# Side-chain preferences of a minibinder against a Campylobacterota asparaginase

The surface covered by the binder is made mostly of loops and strand segments, and mixes exposed nonpolar side chains with charged groups and free backbone. It belongs to an asparaginase from a Campylobacterota bacterium, and the 85-residue minibinder meets it with two helices. All structures and binding outcomes here are computed predictions, with none measured.

Target sequence: MNNILLISTGGTFNKAYHATNGELKVDTQSQALQDIASKWFYKFNIINIIGKDSLDITSQDRAKLLETINQASSTHIIVIHGTDTMDATATYLANAGIKKCIILTGAMLPYSIDPVEATANLCAAFGYLNAMKEDGVYISMHGIIAKHTELKKDKKLGKFINYGYLP

Starting binder: MKKKATLTLEPVNIYQKIFYKKIKKFLKDLGLKDLKIVVDKDGKLIITTSDPKKLSKFLKKNKEFHENKGLDEKLKKLEKASDDD

In silico complex, binder last:
Amino acid sequence: MNNILLISTGGTFNKAYHATNGELKVDTQSQALQDIASKWFYKFNIINIIGKDSLDITSQDRAKLLETINQASSTHIIVIHGTDTMDATATYLANAGIKKCIILTGAMLPYSIDPVEATANLCAAFGYLNAMKEDGVYISMHGIIAKHTELKKDKKLGKFINYGYLP
Amino acid sequence: MKKKATLTLEPVNIYQKIFYKKIKKFLKDLGLKDLKIVVDKDGKLIITTSDPKKLSKFLKKNKEFHENKGLDEKLKKLEKASDDD
């Protein structure tokens, strides 16, 4: 039984070009997720909230996300989130003591420009949740799934680094 | 008079390289004329266009992909180049 809830908050994953002005705008209807689902012959259970880049996310937005997670019947949740403050949101959720398995993911490039990275990050999260039984807050990026404290974006390098390799 | 302006950005990361490879066709369809985009051997992104104001406007709207040392000053210079007709 696949009881995974996707909560889309915005971020680069969901950006698409607006043909009339050349601007990348957050798609608040999650067309990227729907495109992916159609190629899997599947229908995702999606809730769209917030609709912002991660740098614009407020504490009120994070409280809304937490409320949405708590009210959901699903115990297996993927949160689509911008990469710049993904760690802050993950820490916020972890501090709330939620008894659910939550994976945050996103993309460095919009799905509409390069669907490979975005789809791969989502696919990894789905596979991990279908196999996983342990509660916690995790991040899925670059083919790595790790606890939120171990995988963090290095803005200078422009990628996520796995800090779980402490000797 | 068809003036071409050049914008040179400090070395770009792999995601910026992929972004500019994939968006070049879109920018031409948007009407950005005489557009050339090259990454040199040092990793710098060199953009040449005869429509520097439109290029500047596009880069300002999409800054998350164009993070680069001195970008705001470089964009001011690019816009001034278009005013020297």

Each variant is made from the running best and compared with it. Substitutions are always in the binder, and target residues are labelled as such.

## 1. I18D and K22I

Together, I18D and K22I in helix 1 are predicted to be harmless. D18 only grazes target L109, where isoleucine packed. I22 still meets target I113 but cannot form the salt bridge to target D114. The binder shifts, and new hydrogen bonds from N13 to the target G158 backbone and from D29 to target Y17 may compensate. The starting design remains the running best.

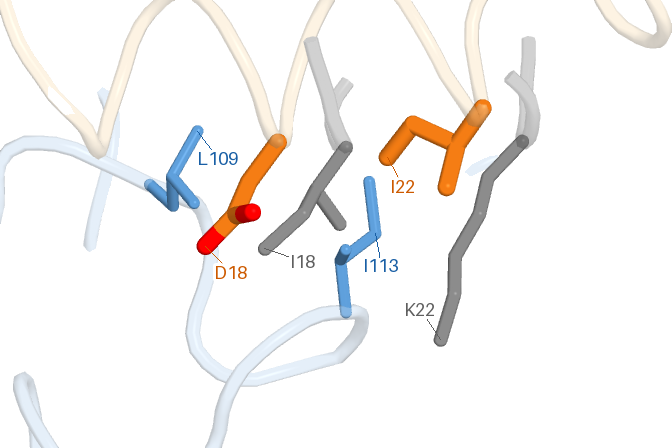
K22I and I18D near target L109 and I113, with the old binder laid onto the new pose, old side chains gray, new ones orange and target residues blue. Each close-up shows one of several predicted models, with close polar atoms joined by dashes; the text counts only contacts that most of the models share.

## 2. N13Q, F26Y and L30F

The combination of N13Q, F26Y and L30F is predicted to be tolerated. In a loop, the longer Q13 hydrogen-bonds to the target K155 backbone and lies against target L157 and G158. In helix 1, Y26 adds contact with target I113, and F30 rests on target N21 and G22. The added contacts bring no clear gain, and the variant is set aside.

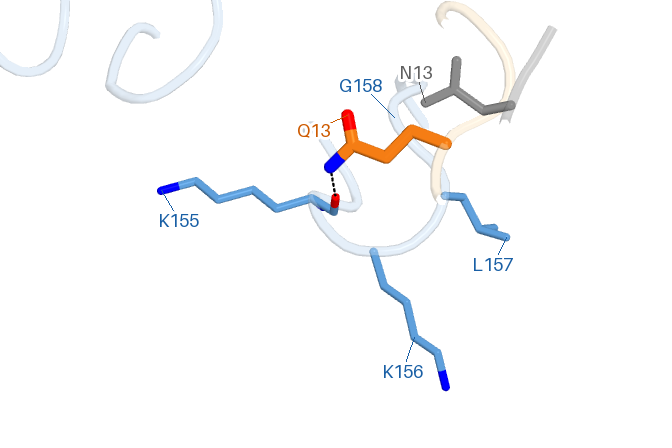
N13Q beside target K155, K156, L157 and G158.

## 3. M1G, I23V and E64K

With M1G, I23V and E64K, predicted binding is about unchanged, so none is kept. Position 1 makes no lasting contact, and the shorter V23 loses target I113. In helix 2, E64K gives up a salt bridge to target K15 but also removes a negative charge near target D53, effects that may offset each other.

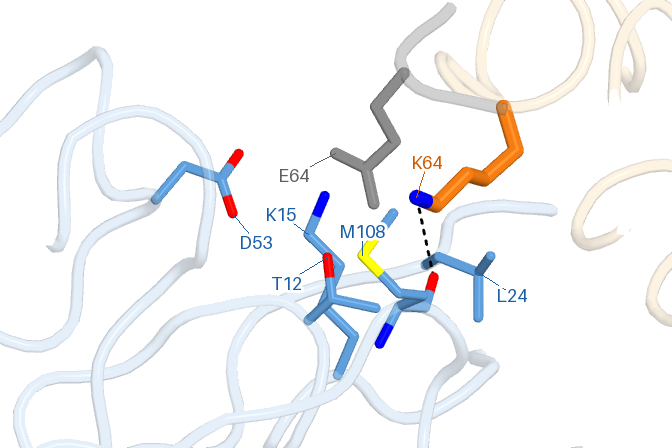
E64K among target T12, K15, L24, D53 and M108.

## 4. F58Y and E64A

F58Y and E64A, both in helix 2, are expected neither to help nor to hurt. Y58 sits more fully against target Y17 and G22 than phenylalanine did, while A64 loses contact with the target. The salt bridge to target K15 again appears dispensable. The running best stands.

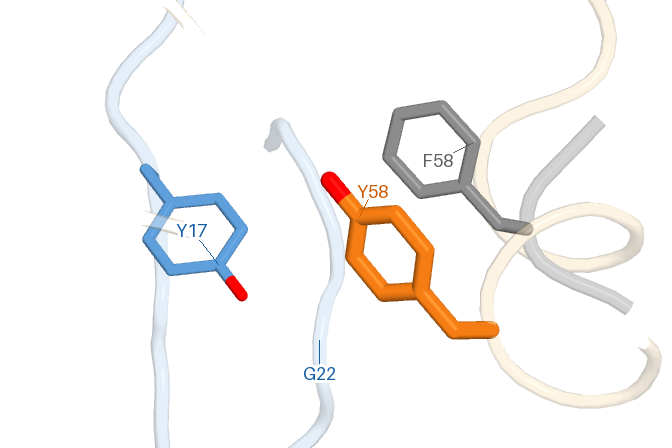
F58Y beside target Y17 and G22.

## 5. N13Q, Y15M and I18V

The variant carrying N13Q, Y15M and I18V is predicted to bind worse and is discarded. It cannot be placed reliably, so its contacts are unknown. In helix 1, Y15 lay against target M108, L109, H142 and G158, and I18 against target L109. Since N13Q and another change at 18 were tolerated earlier, losing the ring at 15 is a plausible cause.

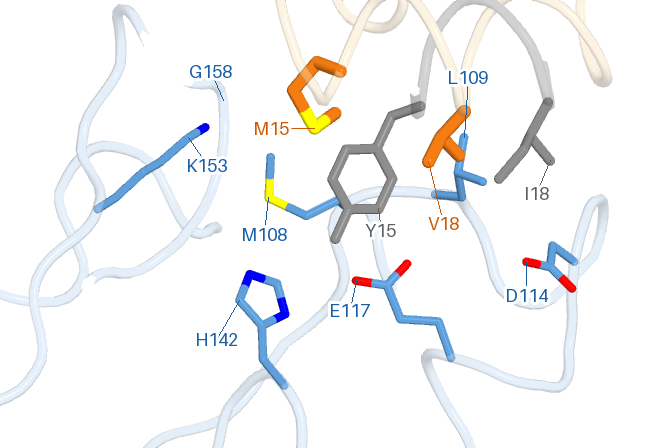
Y15M and I18V laid onto the earlier pose, near target M108, L109, H142 and G158.

## 6. Y15H and F65S

Pairing Y15H with F65S is predicted to be harmless, though it is not adopted. H15 keeps a ring against target M108 and L109. In helix 2, S65 trades nonpolar contact with target T12, L24 and P110 for a hydrogen bond to the target M108 backbone. The binder moves, losing the salt bridges from K22 and E64 while N13 and D29 gain hydrogen bonds, so the tolerance may depend on this altered pose.

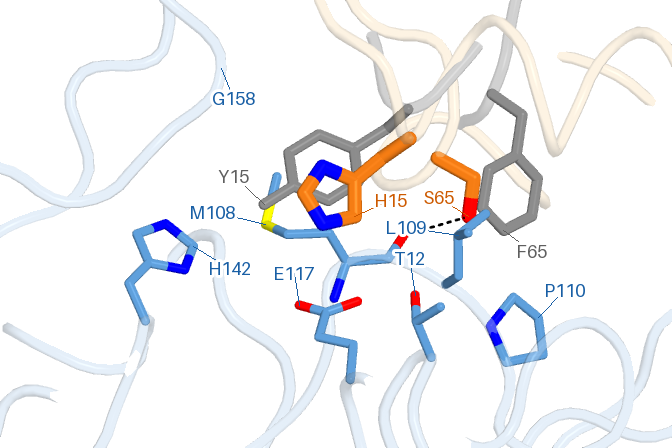
Y15H and F65S near target T12, M108, L109 and P110.

## 7. Y20F, F26L and E64Q

Y20F, F26L and E64Q leave predicted binding much the same and are not retained. Position 20 stays out of contact, while L26 meets target Y17 and L24. Q64 loses the salt bridge to target K15, and F65 loses target T12 and P110. A new salt bridge from K63 to target D53 may balance these losses.

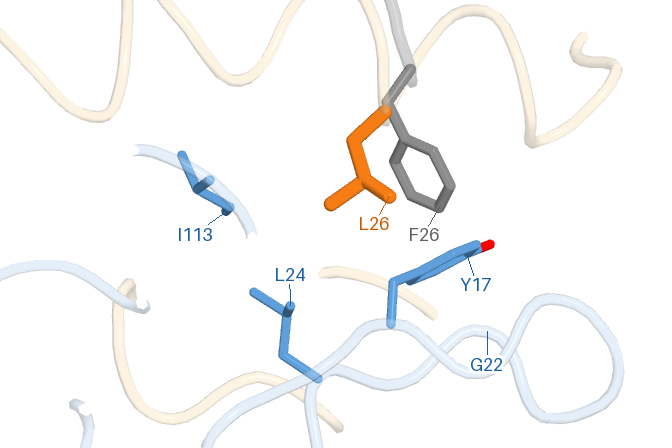
F26L among target Y17, G22, L24 and I113.

## 8. F19S and F58L

The pair F19S and F58L is predicted to be harmful and is dropped. No dependable pose emerges. F19, in helix 1, covered target L24, L109 and I113, a nonpolar patch that small, polar serine probably cannot fill. F58 only brushed target Y17 and G22, but its replacement may also contribute.

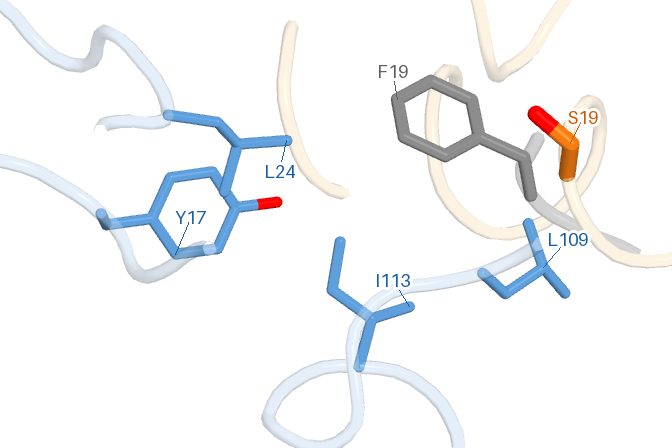
F19S near target Y17, L24, L109 and I113.

## 9. Y15H, F19M and N62I

With Y15H, F19M and N62I, the binder is less likely to bind, by the model, and its placement is uncertain. Methionine lacks the flat ring of F19. Isoleucine lacks the amide with which N62, in helix 2, can hydrogen-bond to the backbone of target G22 and L24. Y15H was tolerated alongside F65S, making these two the likelier causes. The starting design stays.

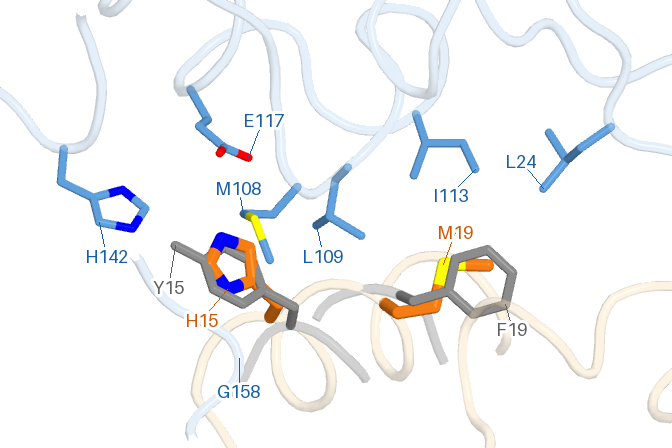
Y15H and F19M near target L24, M108, L109 and I113.

## 10. F26L and K61L

F26L with K61L is predicted to bind better, and this variant becomes the running best. L26 keeps target Y17 and also reaches target I113, perhaps because branched leucine fits well between them. In helix 2, L61 lies against target N21 and E23, giving up the hydrogen bond to the backbone of the former. I18 gains target D114 as K22 loses that packing, and F58 settles against target G22. F26L brought no gain with its partners in variant 7, so it cannot be credited alone.

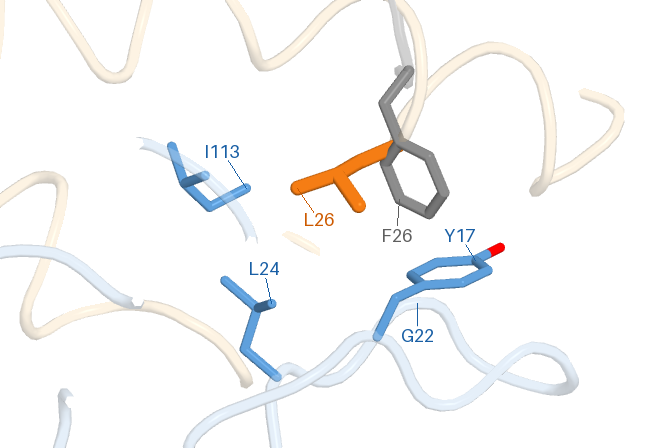
F26L among target Y17, G22, L24 and I113.

## 11. L26E, N62A and F65V

L26E, N62A and F65V together are predicted to be severely damaging and are rejected. With no trustworthy pose, only the old contacts offer clues. E26 brings charge to a site beside target Y17 and I113, and A62 removes the amide facing the target G22 and L24 backbone. V65 offers less surface to target T12, L24, L109 and P110, although the smaller serine was tolerated in variant 6.

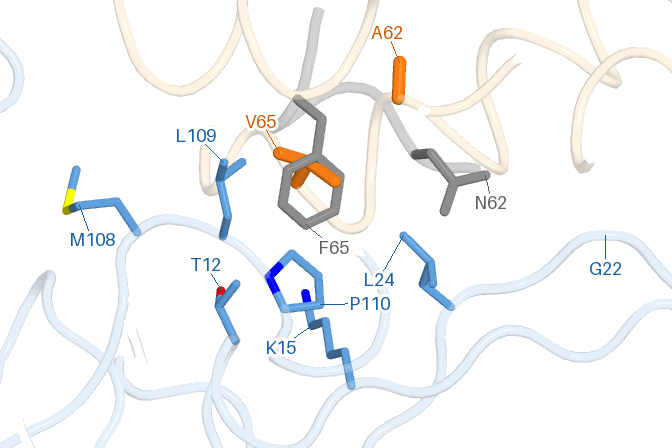
F65V and N62A near target T12, G22, L24, L109 and P110.

## 12. K17R and L30R

The helix 1 substitutions K17R and L30R are expected to hurt greatly and are not kept. The model finds no convincing placement. K17 had no stable contact, and L30 only skimmed target Y17, N21 and G22. A long, charged arginine may fit poorly at 30, but the contacts do not explain so large a loss.

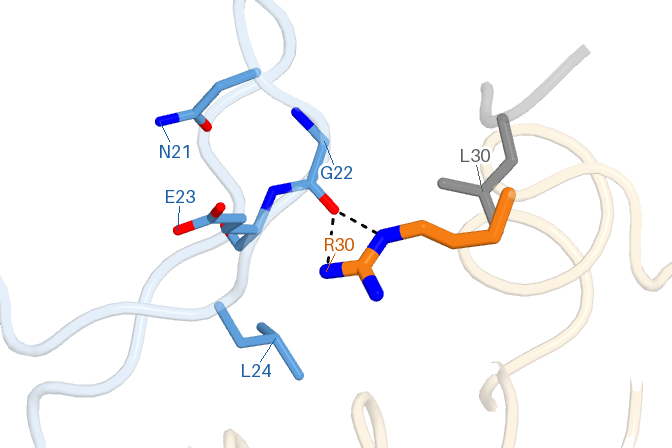
L30R beside target N21, G22, E23 and L24.

## 13. D29E, L30V and F65P

The variant with D29E, L30V and F65P is predicted to bind far worse, again without a reliable pose. Proline removes the ring that covered target T12, L24, L109 and P110, and may distort helix 2. Changes to D29, which lay against target Y17, and to its neighbour L30 could also matter. The running best is unchanged.

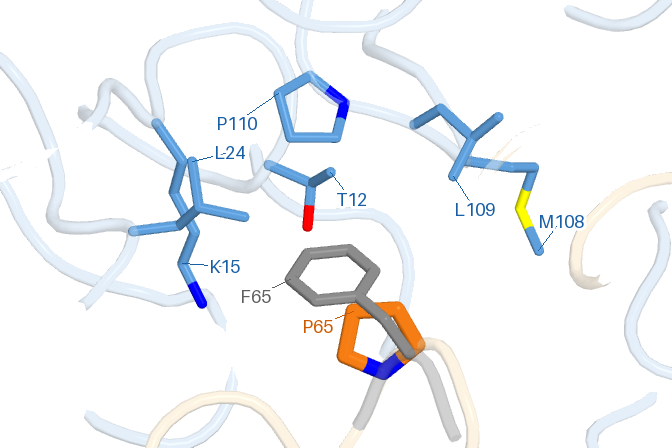
F65P laid onto the earlier pose, near target T12, L24, L109 and P110.

## 14. K24G, L61K and D85Q

K24G, L61K and D85Q are predicted to be strongly advantageous, and all are carried forward. The restored K61 again hydrogen-bonds to the target N21 backbone and lies along target E23, a polar setting that plausibly suits lysine. F58 gains contact with target Y17. Position 24 in helix 1 and position 85 at the chain end make no lasting contact, so any effect of theirs is presumably indirect. The contacts do not fully explain the size of the gain.

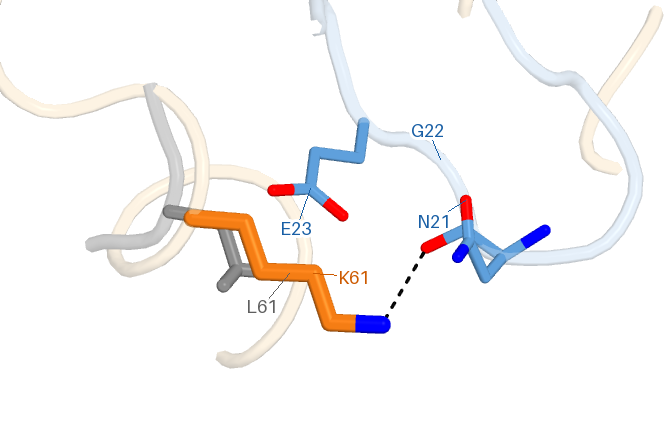
L61K beside target N21, G22 and E23.

## 15. F19Y, F58V and K61R

Combining F19Y, F58V and K61R is predicted to be very harmful, and the variant is discarded. Y19 only brushes target L24, where phenylalanine packed, perhaps because its hydroxyl suits the nonpolar patch poorly. The short V58 loses target Y17 and G22. R61 keeps the hydrogen bond to target N21 but leaves target E23, and L26 loses target I113.

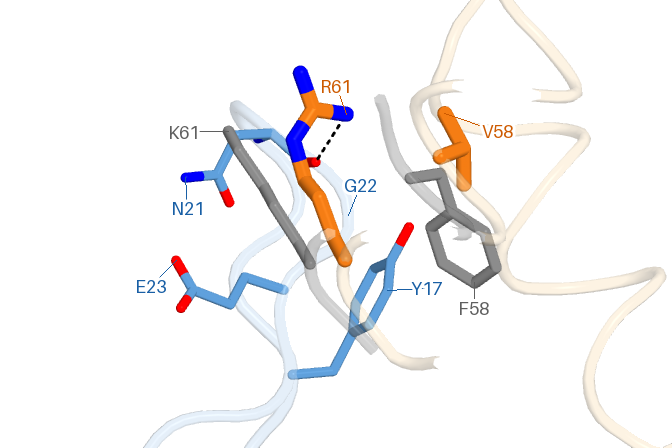
K61R and F58V near target Y17, N21, G22 and E23.

## 16. D29E, F58L and E64M

With D29E, F58L and E64M, the binder is much less likely to bind, by the model, and the running best stands. E29 is out of contact, and L58 keeps target G22 but loses target Y17. M64 replaces polar bonds to target T12 and K15 with packing against them and target L24 and P110. The pose shifts, parting L26 from target I113 and breaking the K61 hydrogen bond. Other replacements of E64 were tolerated, whereas every variant without a ring at 58 fared worse, which casts suspicion on F58L.

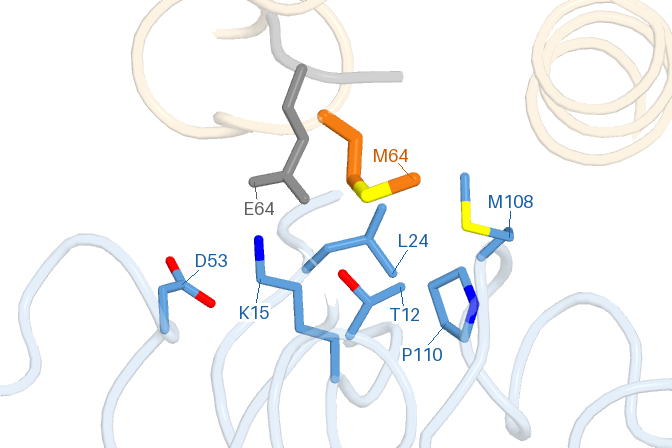
E64M among target T12, K15, L24, D53 and P110.

## The overall best design

Variant 14 is the overall best. It differs from the start by K24G, F26L and D85Q, and is predicted to bind far better, with a confidently modelled interface.

Final binder: MKKKATLTLEPVNIYQKIFYKKIGKLLKDLGLKDLKIVVDKDGKLIITTSDPKKLSKFLKKNKEFHENKGLDEKLKKLEKASDDQ

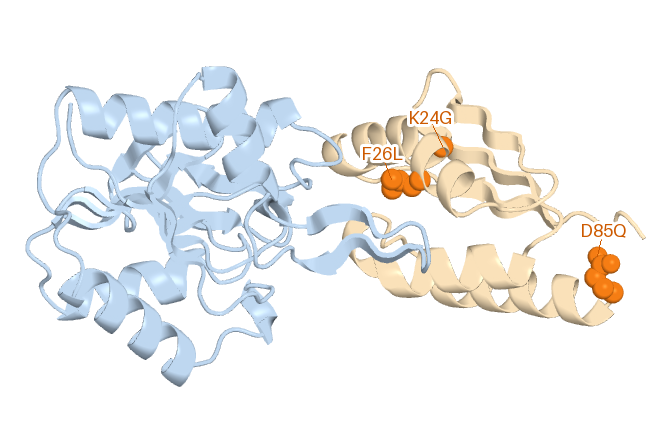
The final complex, with the target pale blue, the binder pale orange and side chains that differ from the start as orange spheres.

## What the target wants from a binder

Because substitutions came in groups, each preference is an inference. In helix 1, the predictions favor a ring at 15 against target M108 and L109, phenylalanine at 19 against target L24, and leucine at 26 between target Y17 and I113. I18 and K22 add contact but appear replaceable.

In helix 2, they favor an aromatic residue at 58 against target Y17 and G22, lysine at 61 beside target N21 and E23, and asparagine at 62 for the backbone of target G22 and L24. F65 covers target T12, L24 and P110, though serine was tolerated in a shifted pose. The salt bridge from E64 appears optional.

The predictions argue against replacing F19 or N62, losing the ring at 15 or 58, and placing charge at 26 or 30. Valine or proline at 65 and glutamate at 29 also occur only in variants predicted to bind far worse.